Antibody mutations at the surface of a Streptomyces RidA family protein

The surface this antibody Fv covers is a patch of helices and adjoining loops on a RidA family protein from Streptomyces, with a mixture of charged, polar and nonpolar side chains. All structures and outcomes here come from computation, with none measured in an experiment.

Target sequence: MTSEAVRRVQSGSPWEESFGFARAVAAGDHVVVAGTTAFKGDVLYGDGDPYEQTKVAFTTALEAIGEFGLGIESVTRTRVHLAHSRDVDAVGRAHKELFDAVRPVTTLLVVQGFMDSRVLVSVELEAFRGQ

Starting design: VH: EVQLQESGPSLVKPSQTLSLTCSVTGDSIKYLEWSWIRKFPGNKLEYMGYIWPEGIIYYHPSLKSRISITRDTSKNQYYLQLNSVTTEDTATYYCARLSLDYWGQGTSVTVSS VL: DIVLTQSPATLSVTPGDSVSLSCRASQSVSYALHWYQQKSHESPRLLIKYASKLESGIPSRFSGSGSGTDFTLSINSVETEDFGMYFCQQRYDTTNTFGGGTKLEIK

Co-folded model of the target and the binder:
């Protein structure tokens, strides 16, 4: 029961290989995307800018569901983890600008931090292939 | 190194359309928010709008009826179009990343008969 | 629209003086307040983001403080290269409004 019912996408990140996980997984009509930051390769976008980090992280996660033929309109849930409570308004603005037309359910949490101290935001998303 | 460069006409007649190009090198416009800003005589700055991946676009409400921001990712360029200009649109126009760590040099546009 | 009022409009100082520039918002912008410098014939340069975060490459004599409606840019021991215009910007809502600016000039 290898990959025929479940499809996986890797992004080449060292963390995926080192910890044994995928960028995104499609199990039938349900797609999930791993925790995603504003890193593109070795480059962090939006250093010191939680608004930009949120937008870049979600854009990257949306690209991952695009590998399964899904777009932003298929997103059913977002999860947002932020390192500092003071950044909540910037993160909320970014989320609203991206998703106001879609209105996924969401969870927003303040967390202790991330592996790289410059990361202000990490996101996850889930999508569903309707119809 | 990221560089932005504005180009377009320096003189536009009233009622015409102002069209400007921002050429970006050193970064891809696919992944970030790319903005237009202008500075009026008297040092007043106005944020005009942005374009973002997946076609998400923002226009300042005061300009919404006249402004269009578009892009061509194959040329790594984005564009400003401002319709029905008046002398009040005379300004220096800048392109910038919204993180605002990189700005173009600016291009001066005069609207006059 | 969120209005940002900068004061004073002009500040005349001698190199070596320490100065503070004020930006007051018409409503709370939380921490979403940024500071830019624009010297003659140059594009604006980001100095401070999110009220107090110094941009990489900006001298440590610049600092920012405040939240909500009242914000301050401080320059400790002004250098000759610091003269020019200083603008605040809110990035709390999508209008991204700028203040009217403060001109820092040599006395």
């Amino acid at each position: 029961m290898t990959s025929e019912a479940v499809r996986r996408v890797q992004s080449g990140s060292p963390w995926e290989e080192s910890f044994g996980f995928a960028r995104a997984v499609a199990a039938g009509d349900h797609v999930v995307v791993a925790g995603t930051t504003a890193f593109k390769g070795d480059v962090l976008y939006g250093d010191g800018d939680p608004y930009e980090q949120t937008k870049v992280a979600f854009t990257t996660a949306l690209e991952a569901i695009g590998e399964f033929g899904l777009g932003i309109e298929s997103v059913t849930r977002t999860r947002v983890h932020l390192a500092h409570s003071r950044d909540v308004d910037a993160v909320g603005r970014a989320h609203k600008e991206l998703f106001d037309a879609v209105r996924p359910v969401t969870t927003l949490l303040v967390v202790q931090g991330f592996m790289d101290s410059r990361v202000l935001v990490s996101v996850e998303l889930e999508a569903f292939r309707g119809q | 190194e990221v560089q932005l460069q504005e180009s377009g006409p320096s003189l536009v007649k009233p009622s015409q359309t102002l069209s400007l190009t921002c050429s970006v090198t050193g970064d891809s416009i696919k992944y970030l928010e790319w903005s237009w800003i202008r500075k009026f005589p008297g040092n007043k700055l106005e944020y005009m709008g942005y374009i973002w991946p997946e076609g998400i676009i923002y226009y300042h409400p005061s300009l919404k009826s006249r402004i269009s921001i578009t892009r061509d990712t194959s040329k790594n360029q984005y564009y400003l179009q401002l319709n029905s200009v008046t002398t009040e649109d005379t300004a220096t126009y800048y392109c910038a990343r919204l993180s605002l760590d990189y700005w173009g040099q600016g291009t001066s546009v005069t609207v006059s008969s | 629209d969120i209005v940002l009022t900068q004061s004073p409009a002009t500040l005349s100082v001698t190199p070596g003086d320490s100065v503070s520039l004020s930006c007051r918002a018409s409503q709370s912008v939380s921490y979403a307040l940024h500071w830019y410098q624009q010297k003659s014939h140059e594009s604006p340069r980001l100095l401070i983001k999110y009220a107090s975060k110094l941009e990489s490459g900006i001298p440590s004599r610049f600092s920012g403080s405040g939240s909500g409606t009242d914000f301050t840019l401080s320059i400790n021991s002004v250098e000759t290269e610091d003269f020019g215009m200083y603008f605040c910007q809110q990035r709390y809502d999508t209008t991204n409004t700028f203040g009217g600016g403060t001109k820092l000039e040599i006395k």

Numbering runs sequentially along each chain. Binder residues carry the label VH or VL, and unlabelled residues belong to the target. Each trial mutates the best design so far, the incumbent, and is compared with it.

Q: Trial 1 combines VH P53L, VH E54D, VL E55Q and VL D93S. VH P53 grazes T59, the backbone of VL D93 hydrogen-bonds to R93, and the other two have no lasting contact. What happens?

A: The set is predicted to be strongly deleterious, and the starting design stays. The variant cannot be placed reliably on the target, so its contacts offer no explanation.

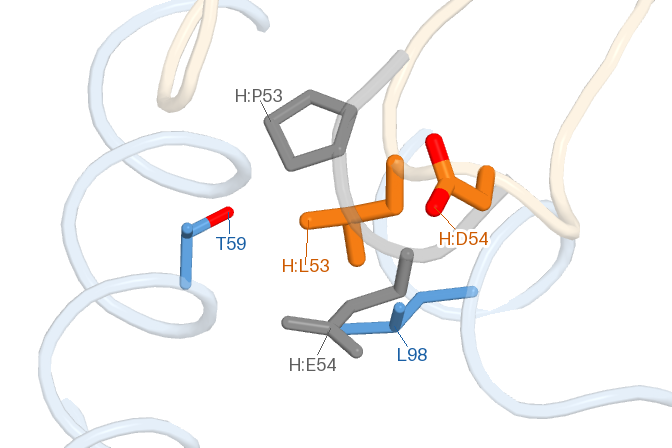
VH P53L and VH E54D near T59 and L98, with old side chains gray, new ones orange and target residues blue. The close-ups each come from a single predicted structure, whose polar contacts are dashed; the text follows the consensus of the predictions, so the two can differ.

Q: Trial 2 makes VH L32P and VL Y92K. The leucine rests against Y45 and the tyrosine against D89. How does the pair fare?

A: The modelled interface improves, and both mutations are kept. VH P32 has no persistent contact at this stage, while VL K92 forms a salt bridge with D89. That charge pairing may help, as may a stiffer CDR-H1, but the effects are not separated.

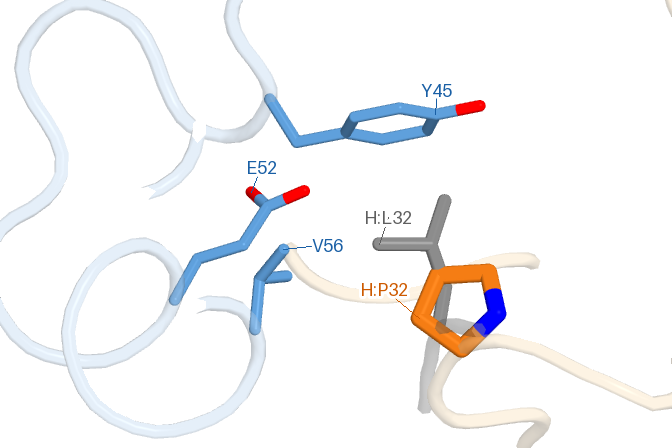
VH L32P with target Y45, E52 and V56.

Q: Trial 3 brings VH E54Q, VH S99G, VL S52D and VL N96E. Beforehand, VH E54 brushes T59 and L62, VH S99 hydrogen-bonds to E52, VL S52 grazes R86, and VL N96 hydrogen-bonds to R93. What follows?

A: The combination is predicted to be beneficial and becomes the incumbent. VL D52 forms a salt bridge with R86, and VL E96 with R93. VH Q54 lies against L62, while VH G99 only skims D49 and E52. Elsewhere, VL T94 gains a hydrogen bond to E97, and VL K92 trades its salt bridge for simple contact with D89. Giving the target's arginines acidic partners plausibly contributes.

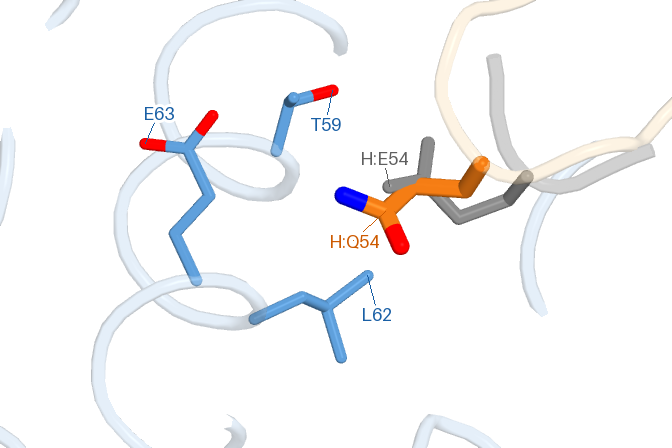
VH E54Q with target T59, L62 and E63.

Q: Trial 4 makes the reversions VL D52S and VL E96N, replacing the acids paired with R86 and R93. What is the effect?

A: The modelled interface deteriorates, so the acids stay. Both salt bridges give way to the earlier light touch and hydrogen bond, and VL T94 loses its bond to E97, although VL K92 regains its bridge to D89. This supports the acids as a pair without showing which matters more.

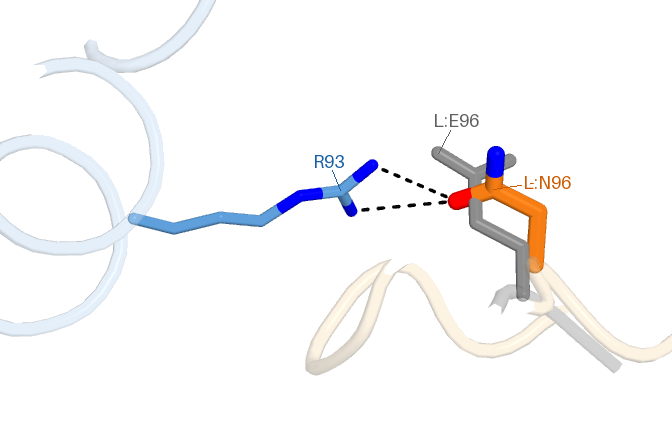
VL E96N beside target R93.

Q: Trial 5 pairs VH E33S with VL Y31W. The glutamate has a salt bridge to K55, and the tyrosine leans on R86. How does the design respond?

A: The pair is predicted to be harmful and is dropped. VL W31 still leans on R86, but VH S33 scarcely reaches K55. The lost charge pair is the likelier cause, though the tryptophan may share the blame.

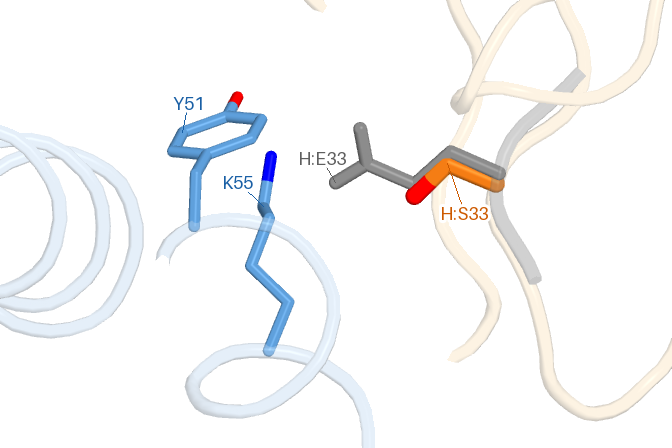
VH E33S with target Y51 and K55.

Q: Trial 6 introduces VH Y31S and VL D93R. The tyrosine contacts K40, T59 and E63, hydrogen-bonding to the last, while the aspartate just brushes R93. What results?

A: The modelled interface deteriorates sharply, leaving the incumbent in place. VH S31 holds none of the ring's contacts, and VL R93 only grazes the target's R93. Both the lost aromatic surface and a positive charge near an arginine could be costly.

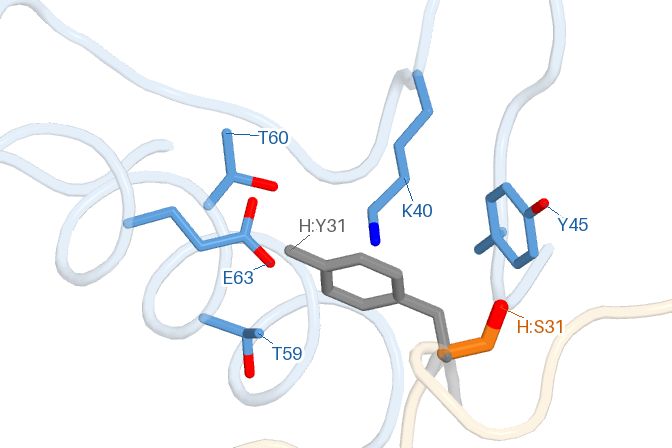
VH Y31S with target K40, Y45, T59, T60 and E63.

Q: Trial 7 makes VH P53I and VH I57T in CDR-H2. Neither position has a consistent target contact in the incumbent. What is the outcome?

A: The pair is predicted to be highly beneficial and is carried forward. VH I53 touches T59 only lightly and VH T57 makes no lasting contact, so direct interactions explain little. Nearby, VH K30 gains a backbone hydrogen bond to K40 and contact with Y45, VH P32 settles against T59, and VH Q54 eases away from L62. The mutations may act by reseating the VH loops.

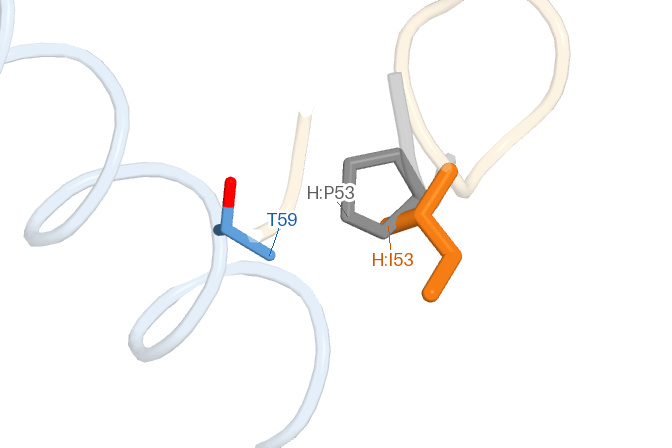
VH P53I beside target T59.

Q: Trial 8 tries VH Y50R and VL Y31L. VH Y50 hydrogen-bonds to both K55 and E97, and VL Y31 lies against R86. How does it turn out?

A: These mutations are predicted to be deleterious, and neither is kept. VH R50 makes a salt bridge with E97 but sits close to the positive K55 and R93, while VL L31 maintains contact with R86. A neutral hydroxyl probably suits this cluster of mixed charges better than another cation.

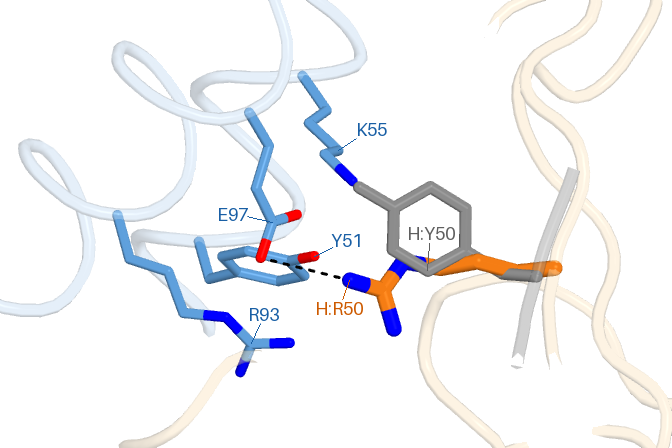
VH Y50R with target Y51, K55, R93 and E97.

Q: Trial 9 combines VH P32A and VL E96Q. The proline now sits against V56 and T59, and the glutamate pairs with R93. What happens?

A: The change is predicted to be very harmful and is discarded. No dependable binding arrangement emerges. Alanine frees the backbone and glutamine removes a charge, and either could be responsible.

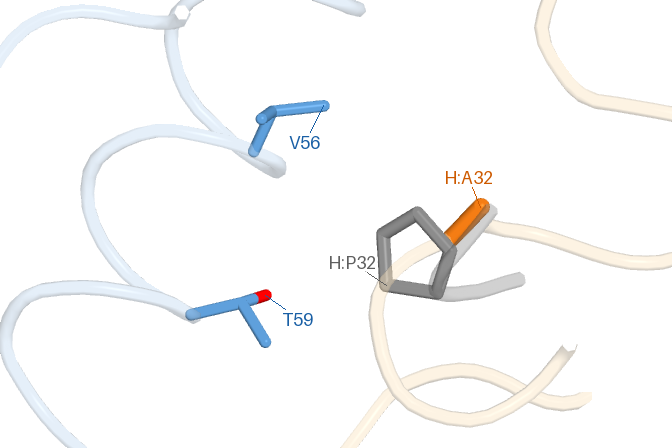
VH P32A near target V56 and T59, with the variant overlaid on the earlier design's pose.

Q: Trial 10 places glycines through VH Q54G and VL T94G. The glutamine skims T59, L62 and E63, while the threonine touches and hydrogen-bonds to E97. What is the effect?

A: The modelled interface deteriorates greatly, and the incumbent stands. VH G54 has no stable contact, and VL G94 merely brushes R93. Losing the bond to E97 may matter, as may extra flexibility in both loops.

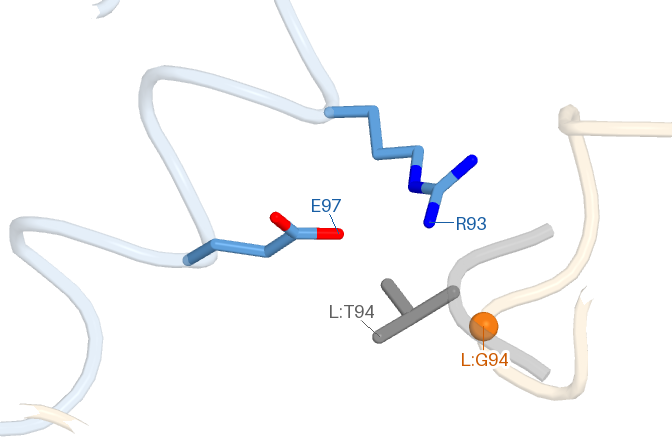
VL T94G with target R93 and E97.

Q: Trial 11 makes VH Y31L, VH I56V, VL D93R and VL E96R. In that order, the old residues rest on Y45, rest on L98, graze R93 and form a salt bridge with R93. How does the set fare?

A: It is predicted to be strongly deleterious and is set aside. Its placement is too uncertain to assign contacts. Repulsion is a reasonable suspicion, since arginines replace acids beside the target's R93, but the smaller VH side chains could contribute.

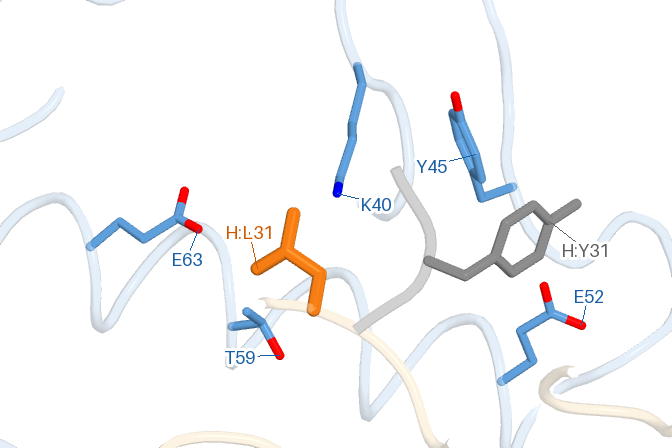
VH Y31L near target K40, Y45, T59 and E63, with the variant superposed on the earlier design's pose.

Q: Trial 12 brings VH P32M, VL Y31W, VL Y50H and VL D93Q. VH P32 contacts V56 and T59, VL Y31 contacts R86, and VL D93 brushes R93. VL Y50 lies against D49, P50 and A90, with a hydrogen bond to D49 and a backbone one to R86. What follows?

A: The combination is predicted to be very harmful, so nothing is carried forward. No reliable complex is available to show why. Histidine may fill the tyrosine's niche poorly, but no mutation is isolated.

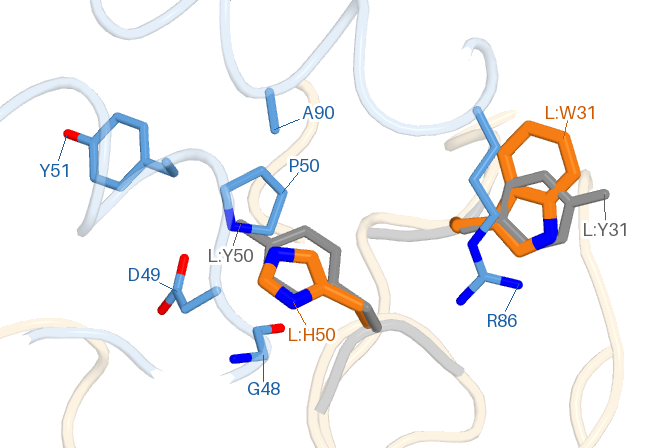
VL Y50H and VL Y31W near target D49, P50, R86 and A90, with the variant overlaid on the earlier design's pose.

Q: Trial 13 pairs VH G99H with the framework mutation VL K49R. The glycine skims D49 and E52, while the lysine hydrogen-bonds to the D47 backbone and rests on G48. What results?

A: The modelled interface deteriorates markedly, and the pair is dropped. VH H99 meets Y51 and VL R49 forms a salt bridge with D49, but VH K30 loses its hold on K40 and Y45, and VH Y31 leaves Y45. The added bulk may shift the antibody, gaining contacts locally at the expense of CDR-H1.

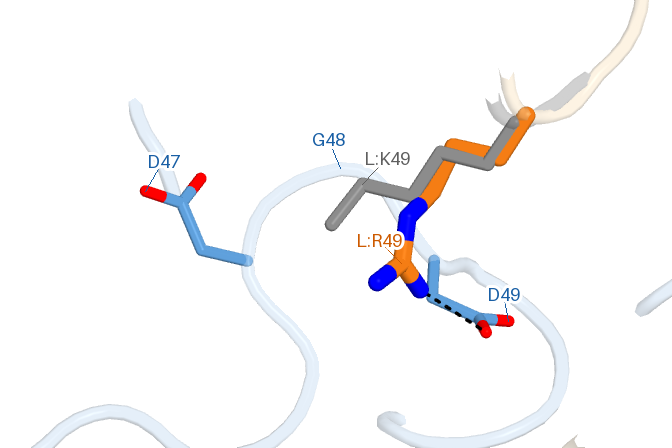
VL K49R with target D47, G48 and D49.

Q: Trial 14 makes VH Y31F, VH Y50F, VH G99R and VL Y50K. VH Y31 rests on Y45, VH Y50 bonds to K55 and E97, VH G99 skims D49 and E52, and VL Y50 engages D49, P50, R86 and A90. How does the design respond?

A: The set is predicted to be highly deleterious, and the incumbent remains. The variant finds no trustworthy position on the target. Missing tyrosine hydroxyls and crowding at VH position 99 are possible causes.

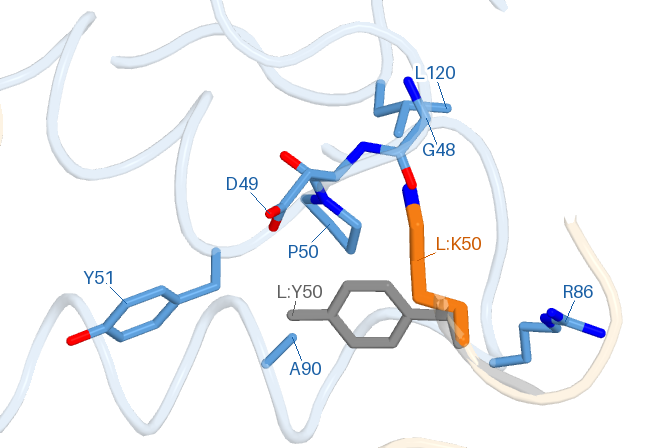
VL Y50K near target D49, P50, R86 and A90, with the variant superposed on the earlier design's pose.

The best design overall comes from trial 7, with a confidently modelled interface that is greatly improved over the start. It carries L32P, P53I, E54Q, I57T and S99G in VH, and S52D, Y92K and N96E in VL.

Final design: VH: EVQLQESGPSLVKPSQTLSLTCSVTGDSIKYPEWSWIRKFPGNKLEYMGYIWIQGITYYHPSLKSRISITRDTSKNQYYLQLNSVTTEDTATYYCARLGLDYWGQGTSVTVSS VL: DIVLTQSPATLSVTPGDSVSLSCRASQSVSYALHWYQQKSHESPRLLIKYADKLESGIPSRFSGSGSGTDFTLSINSVETEDFGMYFCQQRKDTTETFGGGTKLEIK

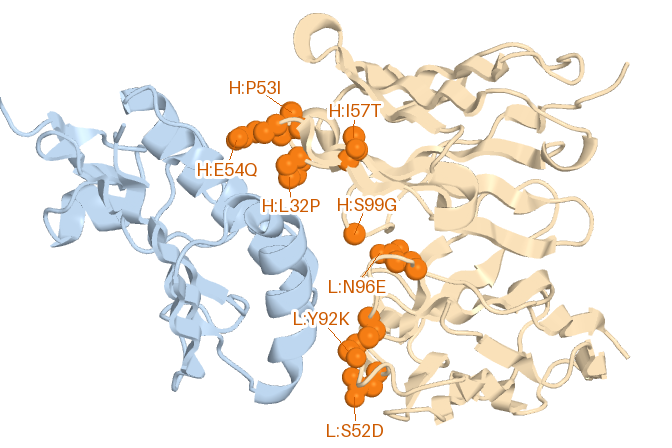
The final complex, with the target pale blue, the binder pale orange and side chains that differ from the start as orange spheres.

The predictions favor a binder that meets this target's positive residues with acids: VH E33 for K55, VL D52 for R86 and VL E96 for R93. Around E97 they favor neutral hydrogen-bonding groups, supplied by VH Y50 and VL T94. Aromatic side chains carry much of the remaining contact, with VH Y31 on Y45, VL Y50 against D49, P50 and A90, and the never-mutated VH W52 over T59, L62, I72 and L98. The favored loops have proline at VH 32, glycine at VH 99, and VH I53 together with VH T57.

The predictions disfavor arginines near the target's R93, bulky residues at VH 99, and trimming contact residues such as VH Y31, VH E33 and VL T94 to serine or glycine. Because every trial changes several residues, these preferences are firmer for the combinations than for any one position.